Client: What surface of the target does this binder cover?

Consultant: The target is an N-acetyltransferase from an unclassified Caudoviricetes virus. The binder covers a largely hydrophobic patch formed by helices, the strand near the N-terminus, neighbouring loops and the C-terminal tail. All structures and outcomes here are computed predictions, untested by experiment.

Client: Here is the target sequence: MGLEYQFIDDVSNRGLAFFWEKAKSSGRLEKFFYDRPEVSLPDFIRWCRNGSNLPWFILLNGELLAMFALNNVSGRTAWGHFCTLPCGVRRYEGMPLQIAVTVGMLAQWLYARKDGEYAIDRVLGTVAATNEPALKVAHLAGGRDVARLPGSCYIYSRRQNIDGIVTEHTRMTVPVSGLDL

And here is the starting minibinder, 72 residues long: MKYTPEEMMFLTITALFAIMKKSGKKKLTDEIFEKAYKLFEKNTDLTEKEKEKYRKKFKKRAEKMAKKMFGN

Backbone model:
């Protein structure tokens, strides 16, 4: 296993532009921001910088794989979002890279401590019910469906409200349950 | 969901170093290694013979990752 992951939350505008271009050209940006018109590079930068969205970027051996973000942090619950670039669907020793980095990011969030206490107990996510690949990634990373909300996901490209599936990840459900340093 | 031992090793090591990075831990101490390895072992159905094999594999891969990330 010669893989080195970097989890970066300190990203330059040049790095954000690079991610934006890769995500846009692969259709992944539209899937991440599914509820609105095309997100321009300046809007993406503002979204990453506004302080309400806490983005993390994942590199594998220097290659950009994904963005993960937390927002709406309330108490010890936060909402998690992911955007995996196409290179993240590659496999290493039978494991899709996007699953491994998703588990890694969840572990970082769920096992992080502040003043000796876990900072977050639950990461919730919303996935449009028609987005089967994203649901599969969530489930493989140890997520459980905890609600189905009728019409809660507005899909701009379809001008249609689609049911949203609420997923939940906790230290009890992730594949590395019990990894407490 | 069940993962093979190789898959579980990859997941466990990925998560280990993600947590270490976030918490500012820069050395794979024996204590940290043992916690991660015991979790890996608990999450796989290894025979007693396989445990010896996979402990060596896990240690080698974790130490290689630590060297890449922290230079030690």
């Amino acid at each position: 296993m010669g893989l080195e992951y970097q989890f970066i939350d300190d990203v330059s505008n040049r790095g954000l532009a690079f991610f934006w271009e890769k995500a846009k050209s692969s259709g992944r940006l539209e899937k991440f921001f599914y509820d609105r018109p095309e997100v321009s590079l300046p809007d993406f930068i503002r979204w990453c910088r506004n302080g309400s969205n806490l983005p993390w970027f994942i590199l594998l051996n220097g290659e950009l794989l994904a963005m993960f973000a937390l927002n709406n942090v309330s108490g010890r619950t936060a909402w998690g979002h992911f955007c995996t670039l196409p290179c993240g669907v590659r496999r290493y020793e039978g494991m899709p890279l996007q699953i491994a980095v998703t588990v890694g990011m969840l572990a970082q969030w769920l096992y992080a401590r502040k003043d000796g206490e876990y900072a977050i107990d639950r990461v919730l996510g919303t996935v449009a019910a028609t987005n089967e690949p994203a649901l599969k990634v969530a489930h493989l990373a140890g997520g459980r469906d905890v609600a189905r909300l009728p019409g809660s996901c507005y899909i701009y490209s379809r001008r249609q409200n689609i049911d949203g599936i609420v997923t939940e990840h906790t230290r009890m459900t992730v594949p590395v349950s019990g990894l407490d340093l | 969901m069940k993962y093979t031992p190789e898959e579980m090793m990859f997941l466990t090591i990925t998560a280990l170093f993600a947590i270490m990075k976030k918490s500012g831990k820069k050395k794979l101490t024996d204590e940290i290694f043992e916690k991660a390895y015991k979790l890996f072992e608990k999450n796989t159905d290894l025979t007693e013979k396989e445990k010896e094999k996979y402990r060596k594999k896990f240690k080698k891969r974790a130490e290689k990752m630590a060297k890449k990330m922290f230079g030690n």

How does it sit?

Consultant: Its first helix supplies most of the interface, including Phe10, Leu11, Ala15, Ala18 and Ile19. Its second helix meets the target's tail, and its third lies by the target's N-terminus. This design is the current lead until a variant beats it.

Client: Should the first round's changes, E7Y and K21F, be avoided?

Consultant: Yes, predicted binding drops sharply. In the binder's first helix, Glu7 rests against target Met95, while Lys21 has no steady partner. With both aromatic, the binder cannot be placed reliably, so contacts cannot show which change is responsible.

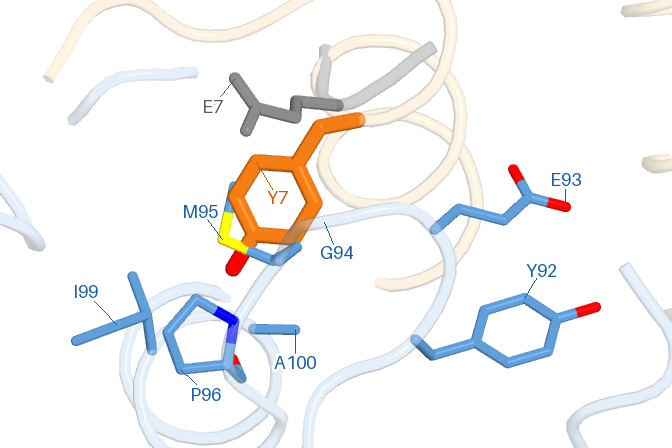
E7Y overlaid on the earlier pose near target Gly94 and Met95, with the old side chain gray, the new one orange and target residues blue. These views use one predicted model apiece and draw its polar contacts as dashes; the text follows the consensus of the predictions, so the two can differ.

Client: With Y3L and F10I, would the binder hold on more firmly?

Consultant: No, less firmly, the prediction says. Binder Tyr3, in the opening loop, touches target Met95 and Pro175 and hydrogen-bonds to the Leu140 backbone; leucine keeps none of that. Binder Phe10 spans a target patch including Leu3, Tyr92 and Met95, whereas isoleucine reaches only Met95. Either loss could matter.

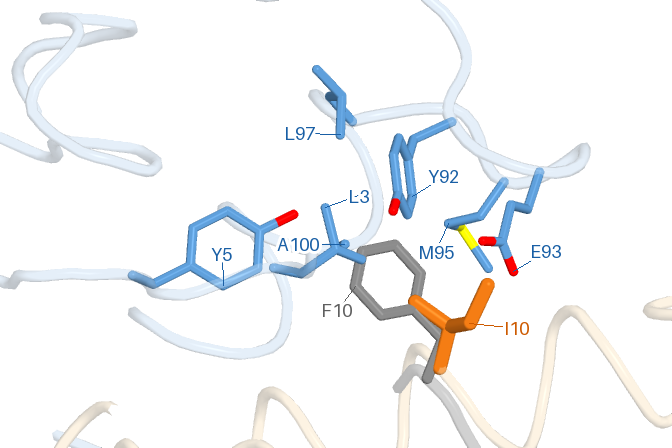
F10I beside target Leu3, Tyr92 and Met95.

Client: Is binding diminished with F10S and R61E?

Consultant: Yes, it is predicted to be greatly diminished. Serine removes binder Phe10's hydrophobic ring, and glutamate reverses the charge of third-helix Arg61, which forms a salt bridge with target Glu93. No dependable arrangement emerges, and this round cannot separate the effects.

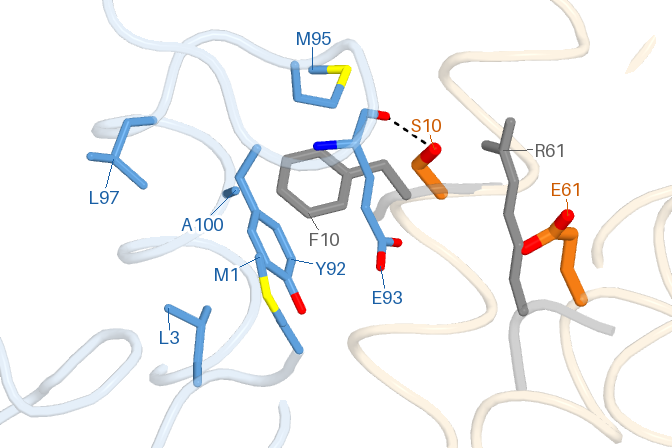
F10S and R61E near target Tyr92, Glu93 and Met95.

Client: Does binding survive E6R and E7F intact?

Consultant: No, modelled binding weakens severely. Binder Glu6 has no lasting contact and Glu7 lies against target Met95; the variant's placement is uncertain. An aromatic ring at position 7 may fit poorly, though both attempts include another change.

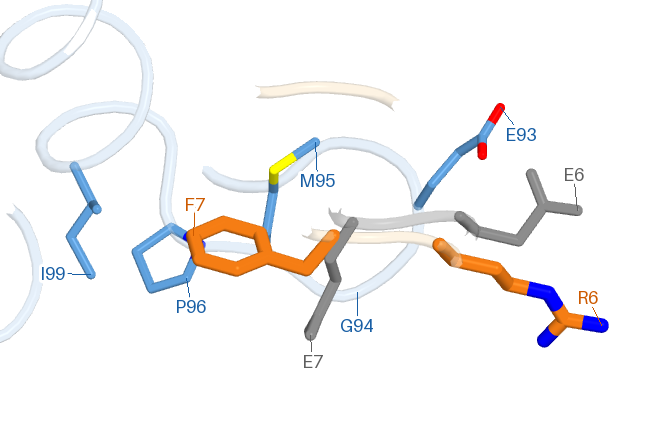
E6R and E7F near target Glu93, Gly94 and Met95.

Client: Is A18G with R61E an improvement over the current lead?

Consultant: No, it's a predicted step backward. Binder Ala18 nestles against target Phe7 and Gly104, and its backbone hydrogen-bonds to target Gln108. Glycine, lacking the methyl and less inclined to form helices, only grazes Gln108. Binder Glu61 also loses the salt bridge.

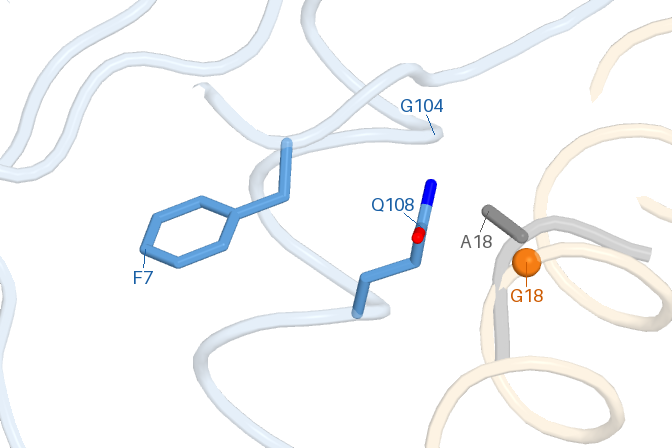
A18G beside target Phe7, Gly104 and Gln108.

Client: Would Y3I with L11Q be a gain or a loss?

Consultant: A large predicted loss. Binder Leu11 sits among target Met95, Ala100, Val103 and Pro175, nonpolar surroundings that probably suit glutamine's amide poorly. Binder Tyr3 is replaced too, and the complex is too uncertain to reveal new contacts.

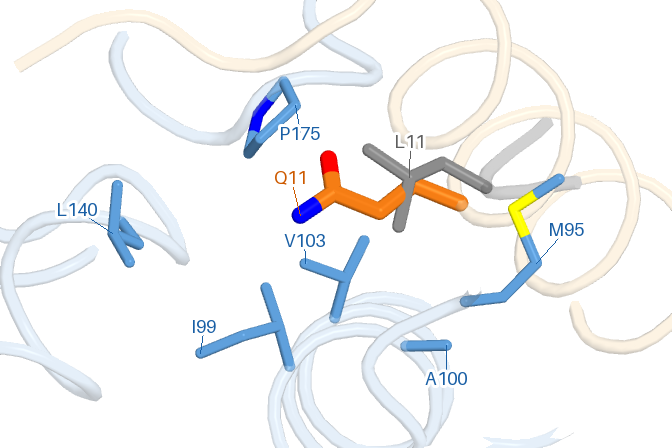
L11Q among target Met95, Ala100, Val103 and Pro175.

Client: Should L39V with M69E be avoided?

Consultant: No, the pair boosts predicted binding and becomes part of the current lead. In the binder's second helix, Val39 keeps leucine's contacts with target Val176, Gly178 and Leu179, but not Ser177. In the third, Glu69 meets target Glu4, which methionine only brushed, although like charges should repel. Binder Lys21 gains a hydrogen bond to the target's Tyr5 backbone. That may help, but the contacts offer no clear explanation.

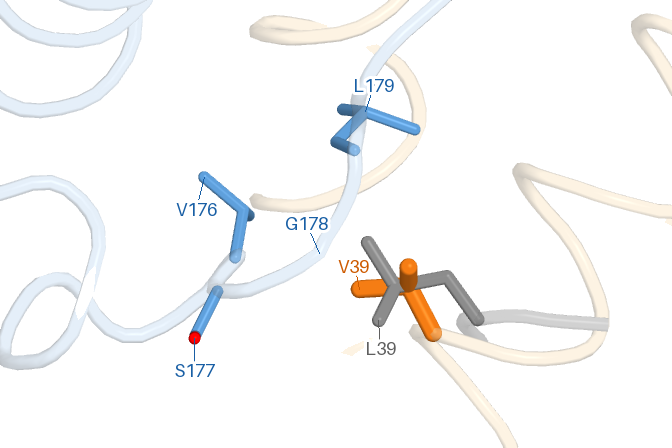
L39V beside target Val176, Gly178 and Leu179.

Client: With R61E alone, would the binder hold on more firmly?

Consultant: No, it is expected to hold about as firmly, so the current lead keeps Arg61. Glutamate gives up the salt bridge to target Glu93 and merely skims target Met1. That bridge seems dispensable, which casts suspicion on F10S and A18G in the earlier rounds.

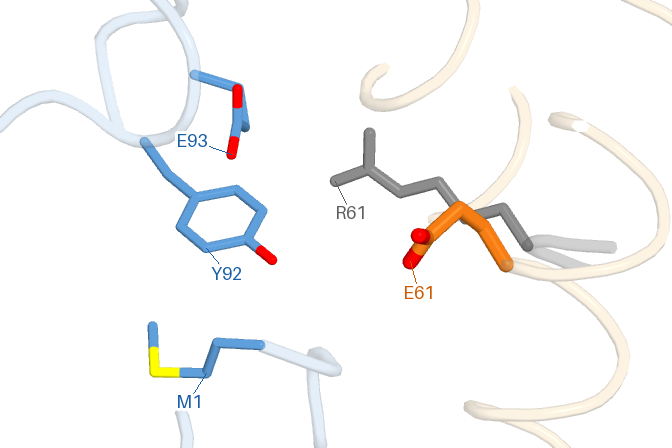
R61E near target Met1, Tyr92 and Glu93.

Client: Is binding diminished in the variant with F10M and I19Y?

Consultant: Yes, computed binding falls steeply. Binder Met10 leaves the hydrophobic patch for target Glu93. Binder Tyr19 keeps target Tyr111 and Leu181 but loses Ala107 and Leu179. The binder's Thr14 and Ala18 lose contacts too, suggesting that the first helix sits differently.

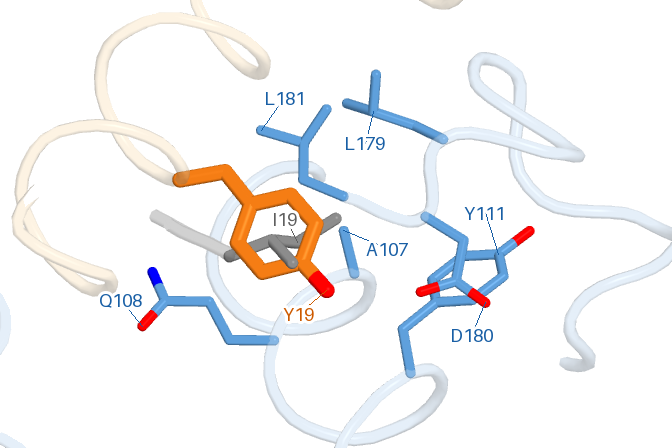
I19Y among target Ala107, Tyr111, Leu179 and Leu181.

Client: Does binding survive K35Y and R61E intact?

Consultant: No, it weakens greatly in the prediction. Binder Lys35, in the second helix, hydrogen-bonds to the target's Asp180 backbone and touches Leu181. The variant docks differently, with its Tyr35 just reaching target Glu4. Since R61E alone is neutral, K35Y is the likelier cause.

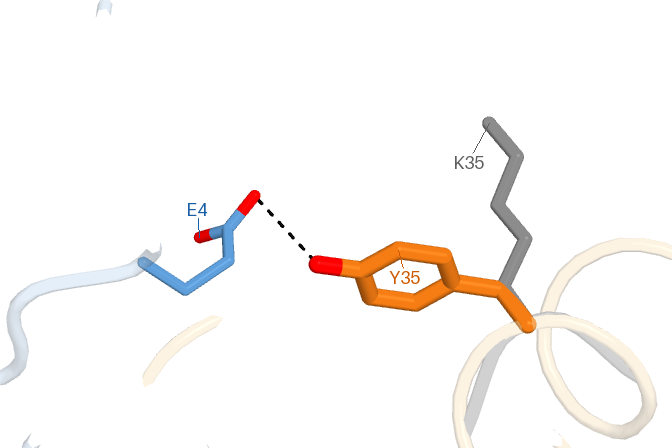
K35Y near target Glu4, with the earlier binder overlaid on the variant's pose.

Client: Is L11R with A15P an improvement over the current lead?

Consultant: No, it's a long step backward for predicted binding. The variant finds no trustworthy placement. Arginine would put a charge in binder Leu11's hydrophobic pocket, and proline could distort the helix where binder Ala15 meets target Val176. Either might be enough.

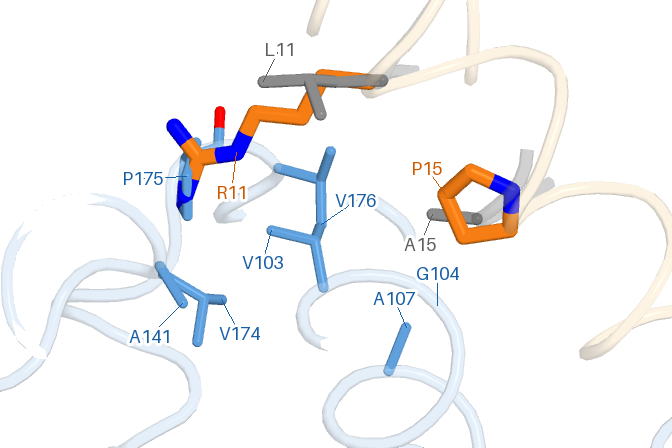
L11R and A15P overlaid on the earlier pose near target Val103, Pro175 and Val176.

Client: Would A15T with K64S be a gain or a loss?

Consultant: A loss, as modelled. Binder Thr15 adds target Leu179 to alanine's contact with Val176, but binder Ala18 parts from target Gly104, and binder Lys35 from target Leu181. Third-helix position 64 has no steady contact either way, so crowding at position 15 is plausible, though unproven.

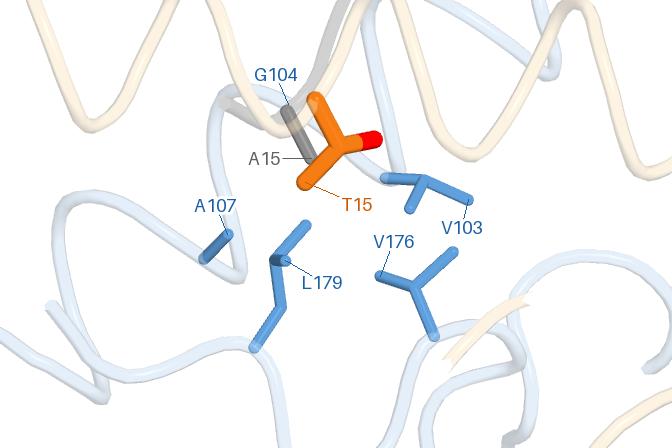
A15T near target Gly104, Val176 and Leu179.

Client: Should E7Q with M65I be avoided?

Consultant: No, predicted binding rises, and both changes join the current lead. Binder Gln7 stays against target Met95 and adds a hydrogen bond to the Gly94 backbone; its amide can donate one, unlike glutamate's carboxylate. In the binder's third helix, Ile65 loses methionine's contact with target Leu3. The new bond is the likelier benefit, but neither change is tested alone.

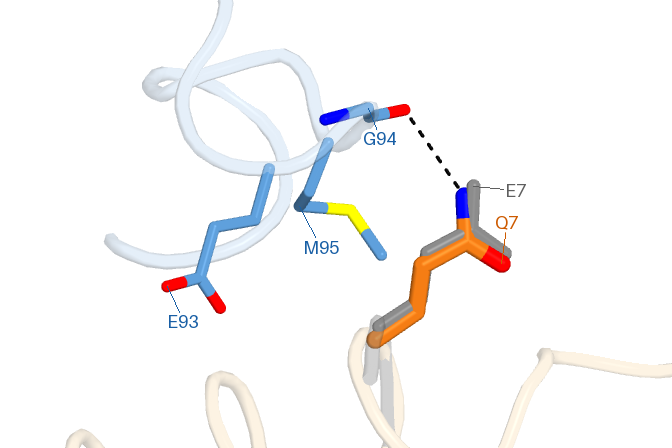
E7Q beside target Glu93, Gly94 and Met95.

Client: Would L11I give the binder a firmer hold?

Consultant: No, the expected hold is about the same, and Leu11 stays. Isoleucine retains target Met95 and Val103 while losing Ile99, Ala100 and Pro175. Apparently this pocket tolerates a differently branched hydrophobic side chain of the same size.

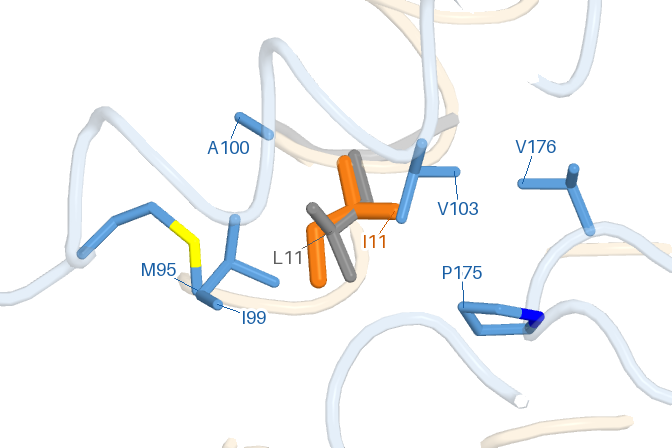
L11I among target Met95, Ile99, Val103 and Pro175.

Client: Is binding diminished in the T14Y variant?

Consultant: Yes, predicted binding is diminished. Binder Thr14 touches target Tyr5 and Ala100. Tyrosine keeps Ala100 and reaches target Val101 and Gly104 but gives up Tyr5, while binder Glu69 separates from target Glu4. The bulky ring may push the binder away from the target's N-terminal strand.

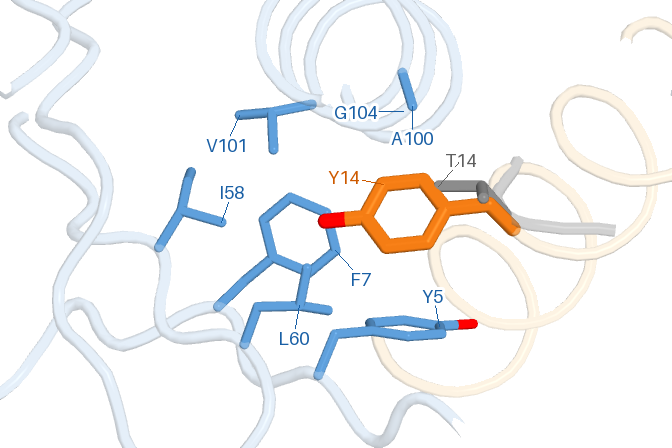
T14Y near target Tyr5, Ala100, Val101 and Gly104.

Client: Does binding survive A15L and I19M intact?

Consultant: No, computed binding weakens markedly. Binder Leu15 extends beyond target Val176 to Ala107 and Leu179, while binder Met19 loses Ala107. Binder Ala18 comes away from target Phe7 and Gly104. As with threonine, a larger residue at position 15 may prop the helix off the surface.

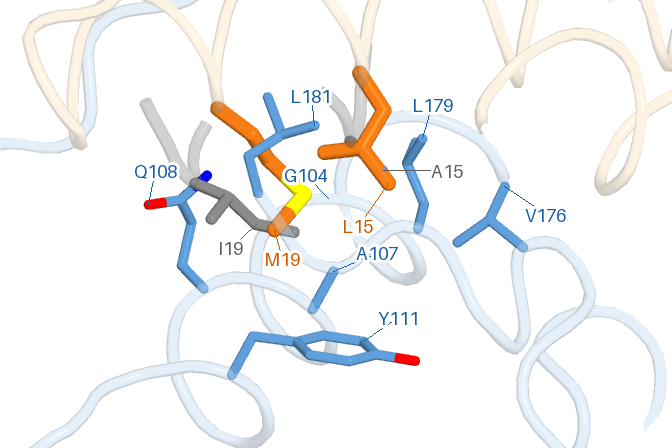
A15L and I19M near target Ala107, Tyr111, Val176 and Leu179.

Client: Is A36I an improvement over the current lead?

Consultant: No, it's a major predicted setback. Binder Ala36, in the second helix, hardly reaches target Leu179. Isoleucine makes that contact, but binder Ile32 loses target Leu181, and the hydrogen bond to the target's Ser177 backbone passes from binder Lys42 to Asn43. The added bulk may shift this helix, though these differences hardly explain so large a drop.

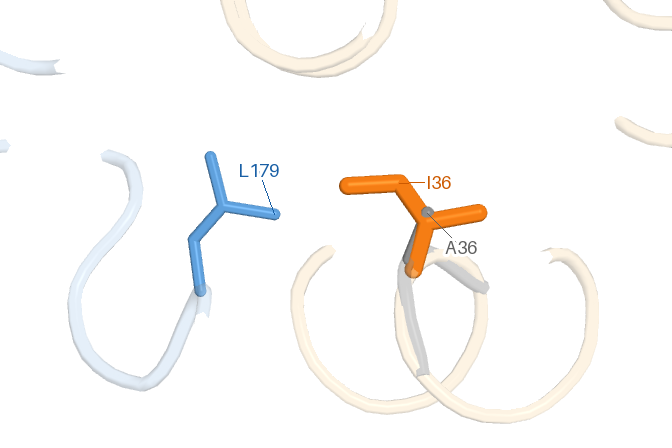
A36I beside target Leu179.

Client: Would F10V be a gain or a loss?

Consultant: A predicted gain, and it is carried forward. Binder Val10 keeps target Leu3, Tyr92 and Met95, giving up Leu97 and Ala100. Meanwhile binder Ile13 and Ile65 reach target Leu3, and binder Gln7 settles against target Gly94. The smaller hydrophobic side chain may let its neighbours close in.

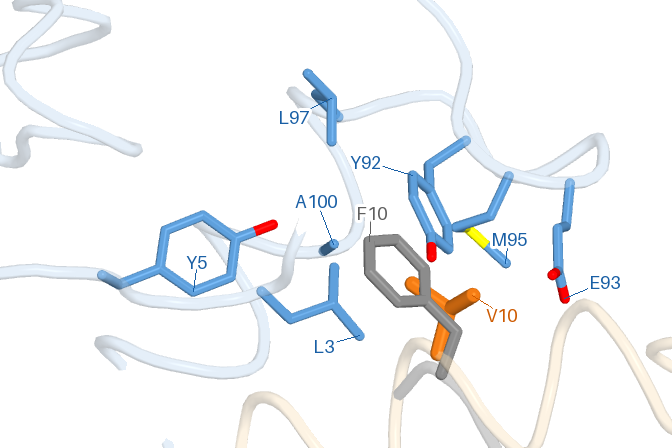
F10V beside target Leu3, Tyr92 and Met95.

Client: Which design comes out best overall?

Consultant: The one carrying E7Q, F10V, L39V, M65I and M69E. It is predicted to bind far better than the start, with a confidently modelled interface: MKYTPEQMMVLTITALFAIMKKSGKKKLTDEIFEKAYKVFEKNTDLTEKEKEKYRKKFKKRAEKIAKKEFGN

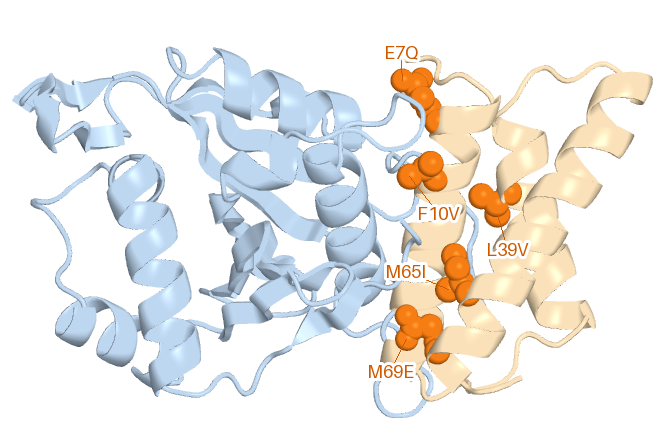
The whole final complex, with the target pale blue, the binder pale orange and side chains that differ from the start as orange spheres.

Client: So what does this target want from a binder?

Consultant: The predictions favor a closely seated, mostly hydrophobic first helix. That means valine at binder position 10, against target Leu3, Tyr92 and Met95, leucine or isoleucine at 11, and threonine over tyrosine at 14. Paired changes suggest, less certainly, tyrosine at 3, glutamine at 7 to bond with the target's backbone, alanine at 15 and 18, and isoleucine at 19. Along the target's tail, they favor binder Lys35 and a small Ala36, with valine suitable at 39. Binder Arg61's salt bridge appears optional.

They disfavor extra bulk at binder positions 14 and 36, and probably also larger residues at 15, aromatics at 7 or 35, glycine at 18, and polar or charged residues at 10 and 11. Here, a side chain that reaches more of the target often costs its neighbours their own contacts.